# A nanobody against a Myxococcales dihydroorotate dehydrogenase

The nanobody covers a patch of loops, edged by short helical and strand segments, on dihydroorotate dehydrogenase from a Myxococcales bacterium. This surface mixes hydrophobic side chains with charged residues and exposed backbone. All structures and binding effects here are computed, not measured.

Target sequence: MTSKPVYRILTNDEWRIARKKGFISANQADRKDGFIHLSSQETFLETAGRYYNPKDHPWVVELAPEKLMGEIRWELVGARKDIFPHFYGVEIPLMAVRAVARLCWGASGVCVQSWSSAQ

Starting nanobody: QVQLQESGGGLVQAGGSLRLSCAASGRDLSRGSMGWFRQAPGKEREFVTAITGVDRYTNYADSVKGRFTISRDNAKNTAYLQMNSLKPEDTAVYYCAGRAYGDDSDNYGYIYWGQGTQVTVSS

Computed backbone of the complex, before any changes:
């Protein structure tokens, strides 16, 4: 039985770099806040709509939390009025990525294209 | 085979300091991350701190921020944990962890674990 997944949204550039390096790095916001920002299955579309631009051609990756070197805490984010998974660690290895999908913008907001097994 | 060997544990009075070392052998971890976890009796292993290899980005559990400092010496393939202002709540077995990346064909992103070193902080 796999653990409940968590999600990370990446720009196309971040995903391309991660595939070359073998890991997803903490971005500027993560470093400022002191944890890597993740999302739940229920929240990642809203998060994409708030913080990402279609010009960045972003992806969402589904992660296996048990493969992360660190700790996930589910913490209240008052501005969002919800709990979010915050990863206290320094990077996310590609072996933790179970699946990846492109995000798209439609009339009703952000949508997910087909999920693929991790590459 | 990759081995991580911790050293520097022991008994110390509250308010004191210890420095842990974790020497890695069998594989160069300089491009990968290294970190420290701890496990107190009857509790789950918890994250303490980690550091990346290339850009030296660090992160700390809230319970140790400002008291503990991680560093690494890539030439020696070694990570260090400076522990200051120790509290009885810091008593635990401390485990080093490491992860290799790059062109290594073995288990990409695999986490290597040390055997642990005991830290005991007396009140």
């Amino acid at each position: 039985m796999t653990s409940k997944p968590v999600y990370r949204i990446l720009t196309n550039d971040e995903w391309r770099i991660a595939r070359k390096k073998g890991f997803i790095s903490a971005n500027q916001a993560d470093r400022k806040d002191g944890f890597i920002h993740l999302s739940s299955q229920e929240t990642f579309l809203e998060t994409a709509g708030r913080y990402y631009n279609p010009k960045d051609h972003p992806w969402v990756v589904e992660l296996a939390p048990e493969k992360l070197m660190g700790e996930i805490r589910w913490e209240l984010v008052g501005a969002r009025k919800d709990i979010f998974p915050h990863f206290y660690g320094v990077e996310i290895p590609l072996m933790a990525v179970r699946a990846v999908a492109r995000l798209c913008w439609g009339a009703s907001g952000v949508c997910v294209q087909s999920w693929s097994s991790a590459q | 085979q990759v081995q991580l060997q911790e050293s520097g544990g022991g008994l110390v009075q509250a308010g004191g300091s210890l420095r842990l070392s974790c020497a890695a052998s069998g594989r160069d971890l300089s491009r990968g991350s290294m970190g420290w976890f701890r496990q107190a009796p009857g509790k789950e292993r918890e994250f303490v701190t980690a550091i990346t290899g290339v850009d030296r980005y660090t992160n700390y559990a809230d319970s140790v921020k400002g008291r503990f400092t991680i560093s690494r010496d890539n030439a020696k393939n070694t990570a260090y944990l400076q522990m200051n202002s120790l509290k009885p709540e810091d008593t635990a077995v401390y485990y080093c962890a490491g992860r290799a990346y790059g062109d290594d064909s073995d288990n990409y992103g695999y986490i290597y674990w040390g055997q642990g070193t005991q830290v005991t902080v007396s009140s």

Numbering runs sequentially along each chain rather than following an antibody scheme. At the start, the binder's CDR2 lies over the target's Val90 and Arg31, CDR1 and CDR3 meet at target Glu91, and framework Phe37 and Phe47 rest near target Gly70. Each candidate carries mutations in the binder and is compared with the baseline, the best design so far.

## CDR2 and its neighbours

The first candidate combines Ala50→Trp and Gly109→Tyr. In CDR2, Ala50 packs against the target's Val90, while Gly109 in CDR3 grazes target Met95. With these mutations, the binder likely ranks far below the baseline. No reliable pose emerges. One or both rings may be too large for the space available.

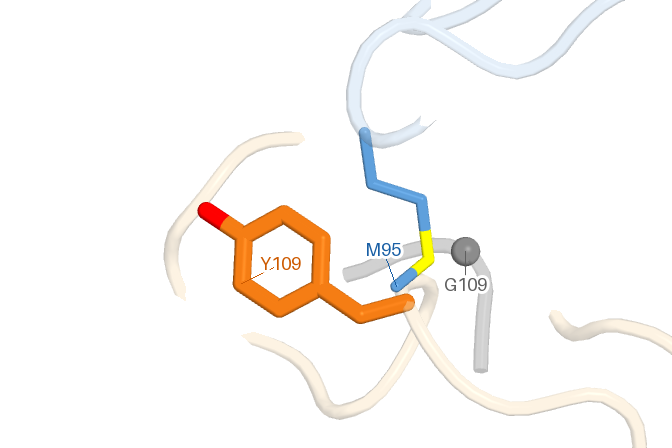
Gly109→Tyr near target Met95, overlaid on the earlier pose, with the old residue gray, the new one orange and the target blue. Only one of the repeated predictions is pictured each time, with dashes for its possible hydrogen bonds; the text goes by what most predictions agree on, which may be fewer bonds.

Next come Gly35→Glu and Asn59→His. Gly35 in CDR1 just reaches target Met69, and Asn59 in CDR2 hydrogen-bonds to the backbone of target Gly34 and Gly89. The predicted consequence for complex formation is a large loss. The model finds no convincing placement. Histidine may miss the amide's bonding geometry, or glutamate may bury a charge.

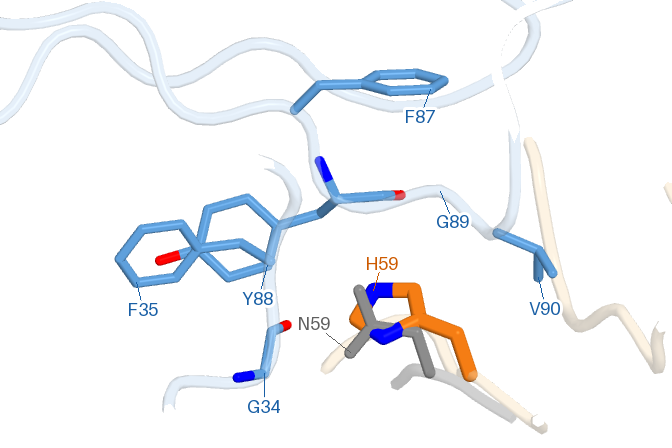
Asn59→His beside target Gly34, Phe35 and the stretch from Phe87 to Val90.

Thr52→Ser removes a methyl group from a CDR2 residue that packs on target Val90. Versus the baseline, this candidate is predicted to bind better. Serine keeps the Val90 contact, binder Val54 and Asp55 now reach target Phe23, and Asp55 gains a salt bridge to target Lys21. The smaller side chain probably lets the loop settle closer. This becomes the baseline.

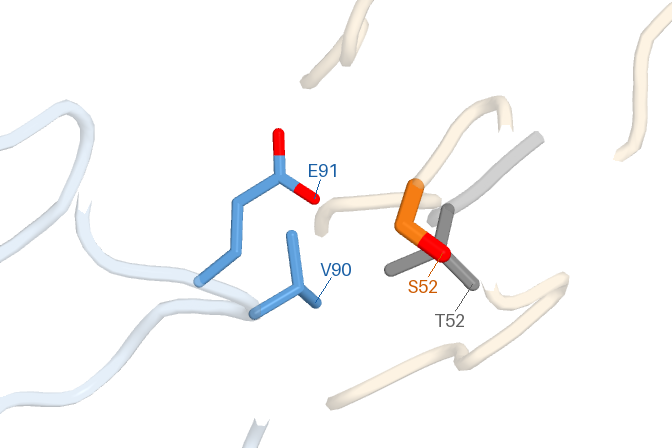
Thr52→Ser with target Val90 and Glu91.

Val54→Ile lengthens the CDR2 side chain now resting on target Phe23. Were the binder to take it on, the expected result would be essentially no change in binding. Isoleucine rests on the same ring, which suggests valine already supplies the useful contact. Binder Asp55 is no longer close to the like charge of target Glu91, without evident benefit. The baseline stays.

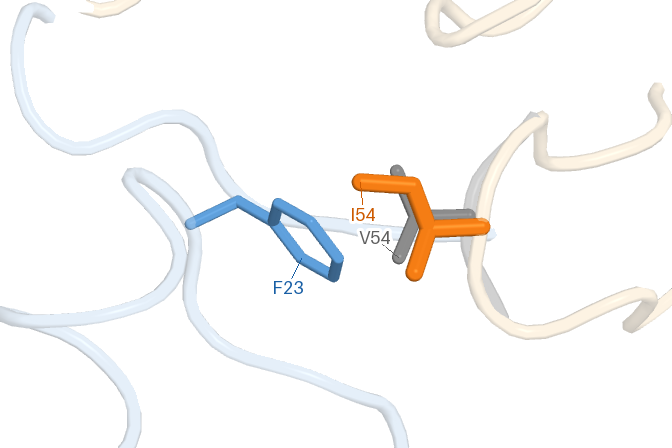
Val54→Ile next to target Phe23.

Ile51→Leu is paired with Tyr101→His. Ile51 in CDR2 only brushes target Val90, and Tyr101 in CDR3 packs on target Phe23. With both, the binder likely ranks alongside the baseline. Leu51 stays peripheral, and His101 has little contact with Phe23. Binder Ser52 gains a hydrogen bond and Arg99 a salt bridge to target Glu91, while Asp55 loses its salt bridge to target Arg31. These changes may cancel, and neither mutation is kept.

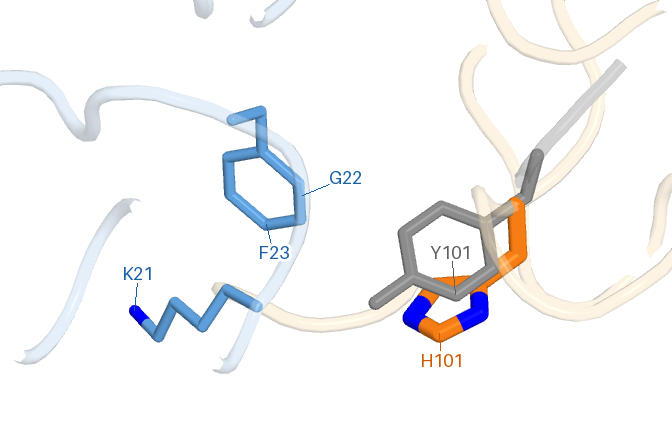
Tyr101→His beside target Lys21, Gly22 and Phe23.

Tyr57→Phe and Asn59→Asp both fall in CDR2. Tyr57 lies against the target's Ala26, Arg31 and Val90, and Asn59 bonds to the backbone of target Gly34 and Gly89. The computed effect on complex formation is a severe loss, with no dependable pose. Aspartate lacks the amide NH₂ that can donate to backbone carbonyls, a plausible cause, though the missing tyrosine hydroxyl may also matter.

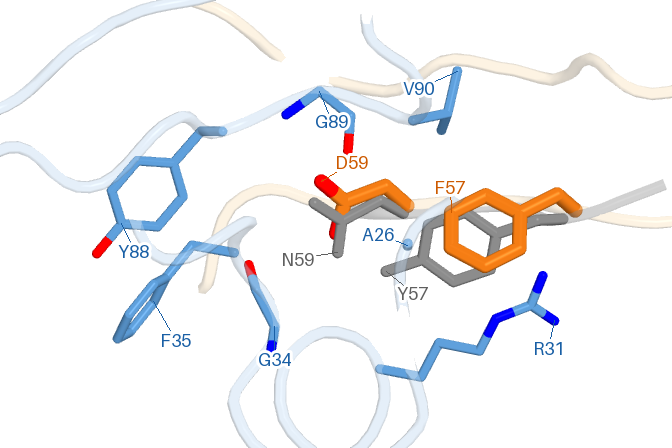
Tyr57→Phe and Asn59→Asp, overlaid on the earlier pose, with target Ala26, Arg31, Gly34, Gly89 and Val90.

Ala50→Leu and Ser52→Thr enlarge CDR2 residues that both pack on target Val90. Against the baseline, the pair is predicted to bind far worse. Both still touch Val90, and Leu50 also reaches target Met69. In the framework, Phe37 leaves target Gly70, and Phe47 loses target Tyr88 and its backbone hydrogen bond to target Glu71. Threonine undoes the earlier gain, and leucine may wedge the framework away.

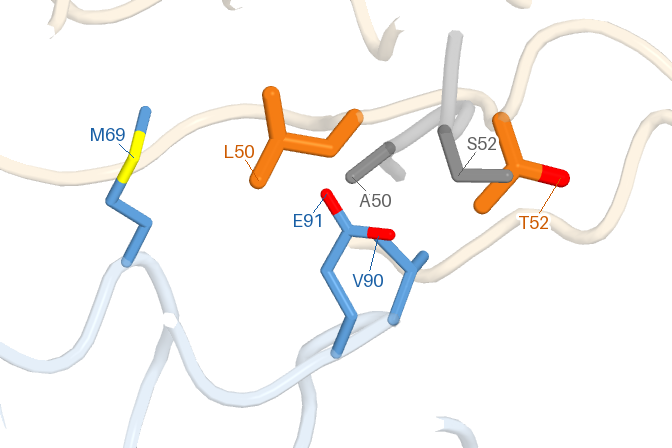
Ala50→Leu and Ser52→Thr with target Met69, Val90 and Glu91.

Ser52→Asn comes with Arg99→Phe. Ser52 sits on target Val90, while Arg99 in CDR3 hydrogen-bonds to the backbone of target Lys67 and packs on target Pro93. Adopting both would be expected to weaken binding greatly. Asn52 touches target Phe23 and bonds to target Glu91, but binder Asp55 loses target Lys21 and Phe23. Phe99 packs on target Pro93 and Met95 but cannot replace the bond to Lys67. The new contacts apparently fail to repay these losses.

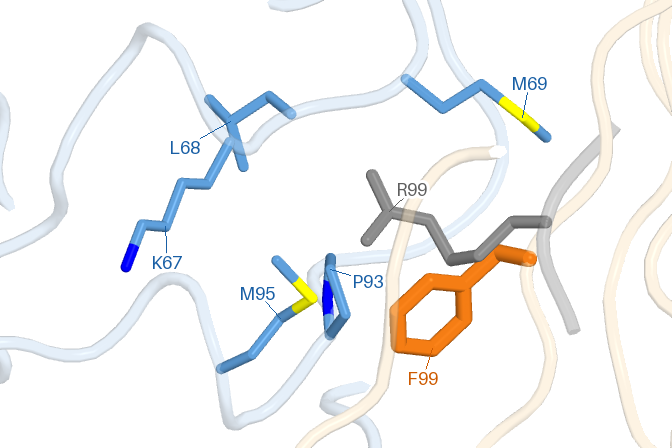
Arg99→Phe among target Lys67, Leu68, Met69, Pro93 and Met95.

Asp55→Phe and Thr58→Tyr add rings to CDR2. Asp55 forms salt bridges with target Lys21 and Arg31, hydrogen-bonds to target Ser25 and touches target Phe23, though it lies near target Glu91. Thr58 skims target Val90. With these mutations, the binder likely falls far below the baseline, and no trustworthy pose results. Losing an acid between basic residues is a plausible cause, but Tyr58 may contribute.

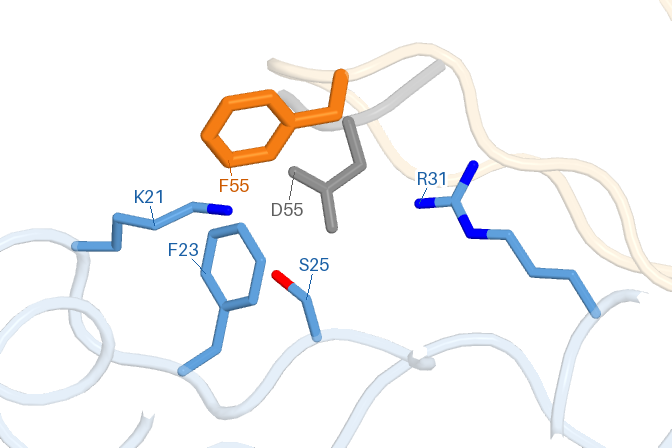
Asp55→Phe, overlaid on the earlier pose, with target Lys21, Phe23, Ser25 and Arg31.

## Around the target's Val90 and Glu91

Ser33→Phe is combined with Tyr108→Val. Ser33 in CDR1 hydrogen-bonds to target Glu91, and Tyr108 in CDR3 packs on target Met95. The predicted consequence for complex formation is a loss. The pose shifts, with Phe33 against target Met69, Val90 and Glu91, and Val108 against target Gly22 and Leu94. Framework Phe37 loses target Gly70, and Phe47 loses its bond to target Glu71. Bulk at position 33 may be displacing the binder.

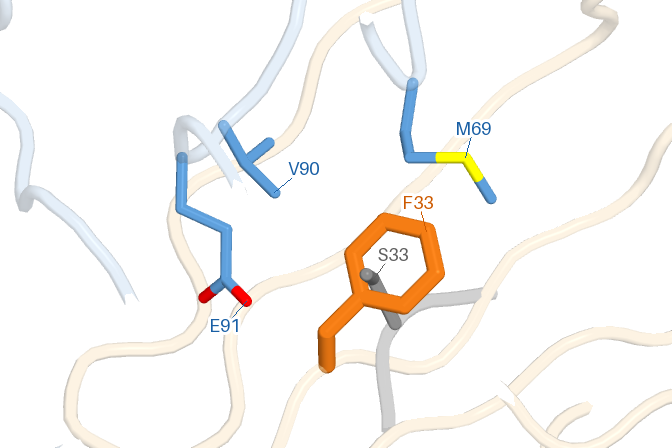
Ser33→Phe with target Met69, Val90 and Glu91.

Thr58→Tyr returns, now with Asn59→Ser. Thr58 makes marginal contact with target Val90, and Asn59 holds the backbone of target Gly34 and Gly89. Relative to the baseline, predicted binding is far worse. The complex has no credible pose. Serine may be too short to span those backbone groups, although Tyr58 has now appeared in two large losses and cannot be cleared.

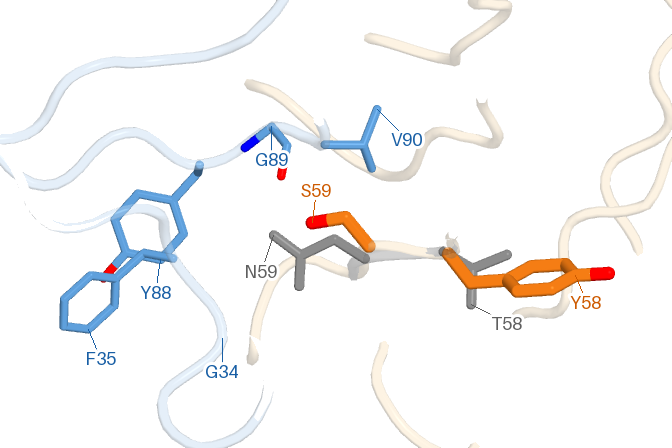
Asn59→Ser and Thr58→Tyr, overlaid on the earlier pose, with target Gly34, Tyr88, Gly89 and Val90.

Ser52→Arg and Val54→Trp replace CDR2 residues that pack on target Val90 and Phe23, respectively. Were the binder to carry both, the modelled result would be a large loss of binding. No placement is well supported. Crowding is a reasonable inference, since even threonine seems less well accommodated than serine at position 52.

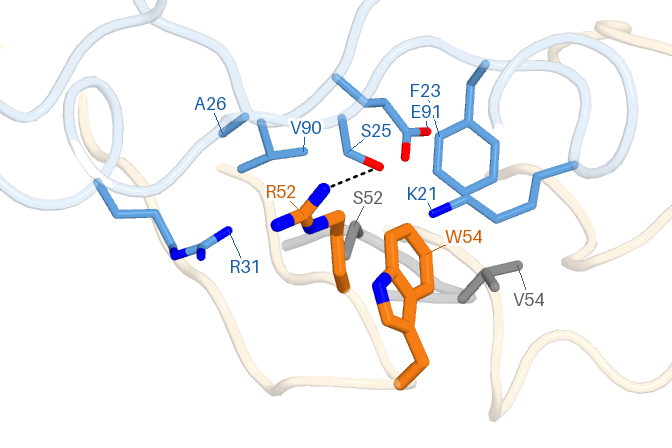
Ser52→Arg and Val54→Trp among target Lys21, Phe23, Arg31, Val90 and Glu91.

Ser33→Asn accompanies Gly109→Asp. Ser33 bonds to target Glu91, and Gly109 lies at the fringe of target Met95. With this pair, the binder likely ranks far below the baseline. Its position on the target is unresolved. Asparagine may be too large at 33, or CDR3 may need glycine's flexibility at 109.

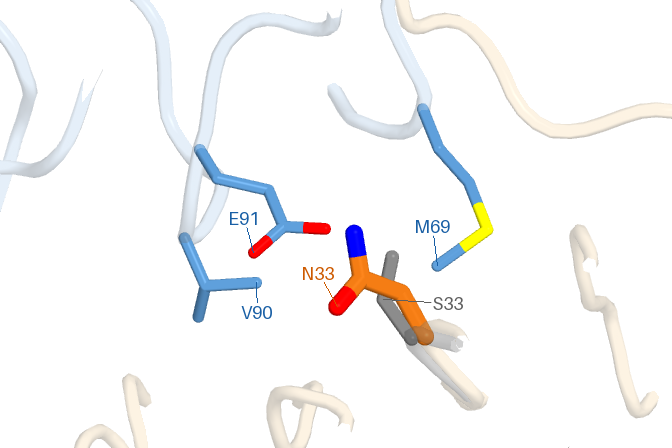
Ser33→Asn, overlaid on the earlier pose, with target Met69, Val90 and Glu91.

## The binder's tyrosines

Tyr57→Lys and Tyr101→Gly remove rings from CDR2 and CDR3. Tyr57 covers target Ala26, Arg31 and Val90, and Tyr101 leans on target Phe23. The computed consequence for complex formation is a heavy loss, with no reliable pose. Both mutations give up packing surface, and lysine would also put a positive charge near Arg31.

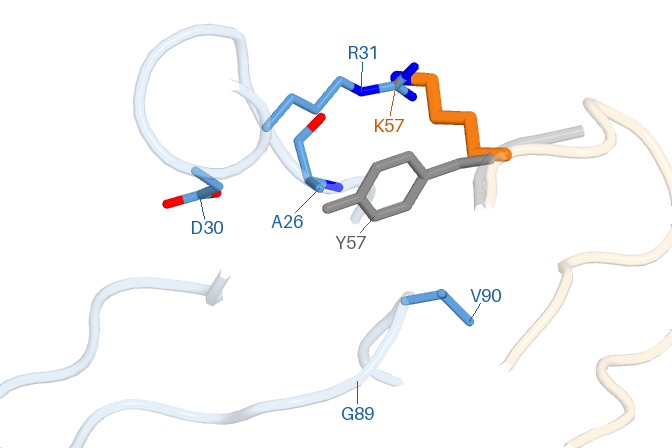
Tyr57→Lys, overlaid on the earlier pose, with target Ala26, Asp30, Arg31, Gly89 and Val90.

Tyr57→Ala alone trims the side chain lying on target Ala26, Arg31 and Val90 to a methyl group. Versus the baseline, it is predicted to bind far worse. Again no convincing pose forms. With no accompanying mutation, the loss belongs to position 57, where the tyrosine probably anchors CDR2 across these target residues.

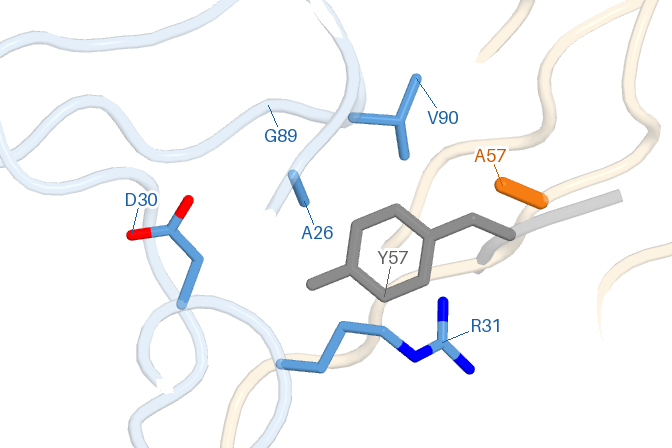
Tyr57→Ala with target Ala26, Asp30, Arg31, Gly89 and Val90.

## CDR3 and the adjoining loops

Ile51→Ser is paired with Tyr110→Asp. Ile51 in CDR2 hardly reaches target Val90, and Tyr110 in CDR3 has no persistent target contact. Taking on both would be expected to improve binding. Ser51 remains marginal, and Asp110 just brushes target Met95. Binder Tyr108 gains packing on target Phe23, Glu91 and Pro93, and Asp55 no longer sits close to Glu91. The effect may be indirect, through loop shape, and neither mutation can be credited alone. Both enter the baseline.

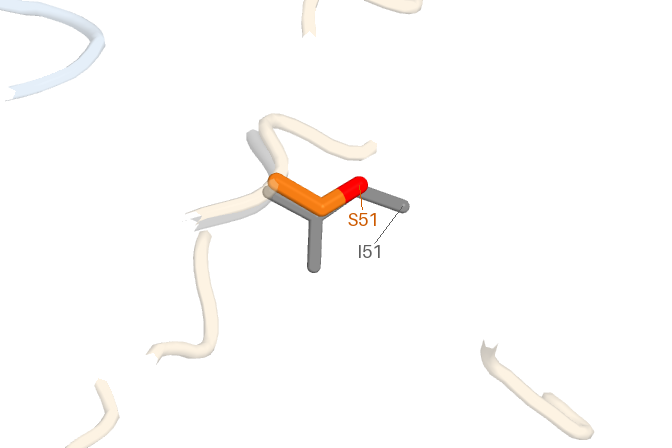
Ile51→Ser, with no target residue near enough to be drawn.

Ser33→Ala comes with Arg99→Gln. Ser33 hydrogen-bonds to target Glu91, while Arg99 bonds to the backbone of target Lys67 and packs on target Pro93. With these mutations, the binder likely ranks above the baseline. Ala33 packs on Glu91, and Gln99 keeps the backbone bond while resting on target Met69. Binder Tyr101 now packs on and bonds to Glu91, giving up a bond to the backbone of target Lys21, and Tyr108 leaves target Phe23. Alanine may free Glu91 for Tyr101, and glutamine may fit better near Lys67, but their contributions are not separated. Both are kept.

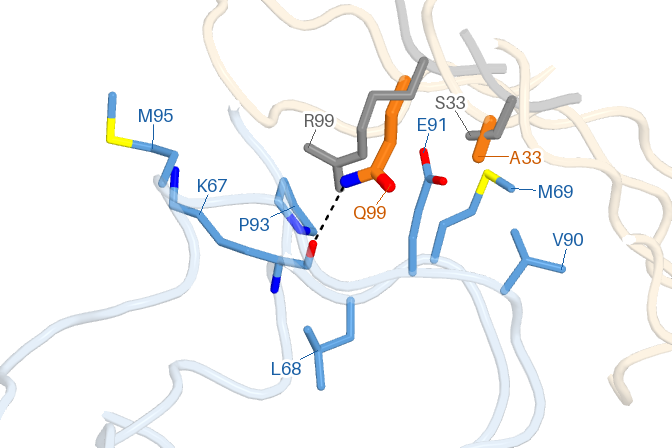
Arg99→Gln and Ser33→Ala with target Lys67, Met69, Val90, Glu91 and Pro93.

## The resulting complex

The best design carries Ser33→Ala, Ile51→Ser, Thr52→Ser, Arg99→Gln and Tyr110→Asp. It is predicted to bind far better than the starting nanobody, and its interface is modelled with confidence.

Final nanobody: QVQLQESGGGLVQAGGSLRLSCAASGRDLSRGAMGWFRQAPGKEREFVTASSGVDRYTNYADSVKGRFTISRDNAKNTAYLQMNSLKPEDTAVYYCAGQAYGDDSDNYGDIYWGQGTQVTVSS

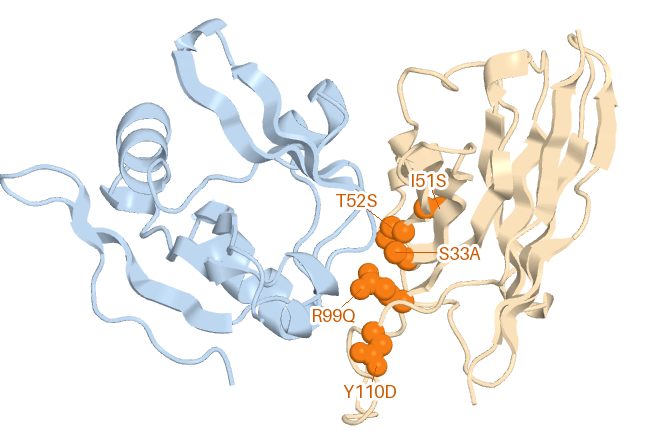
The whole final complex, with the target pale blue, the binder pale orange and the side chains that differ from the start as orange spheres.

## What this surface wants from a binder

The predictions favor a CDR2 that keeps Tyr57 across the target's Ala26, Arg31 and Val90, the requirement shown most directly. They also favor an acid at binder position 55, between target Lys21 and Arg31, and asparagine at 59 for the backbone of target Gly34 and Gly89, though both were changed only alongside other mutations. Valine or isoleucine at 54 suits target Phe23.

Near the target's Val90 and Glu91, small side chains are preferred: alanine at binder positions 33 and 50, and serine at 52. In the final model, binder Ser52 and Tyr101 hydrogen-bond to Glu91, and Tyr101 also covers target Phe23 and Pro93. Position 99 seems to want a hydrogen-bond donor for the backbone of target Lys67, with a neutral amide sufficient. Binder Phe37, Ala97 and Ile111 pack around target Met69, while Phe47 holds target Glu71 and Tyr88. Polar residues at 51 and 110 are favored as a pair.

The predictions argue against adding bulk at 33, 50 or 52, stripping the ring from 57, and trading well-matched polar groups for hydrophobic ones. Extra contacts are unlikely to help if they come at the cost of the framework's hold on target Gly70 and Glu71.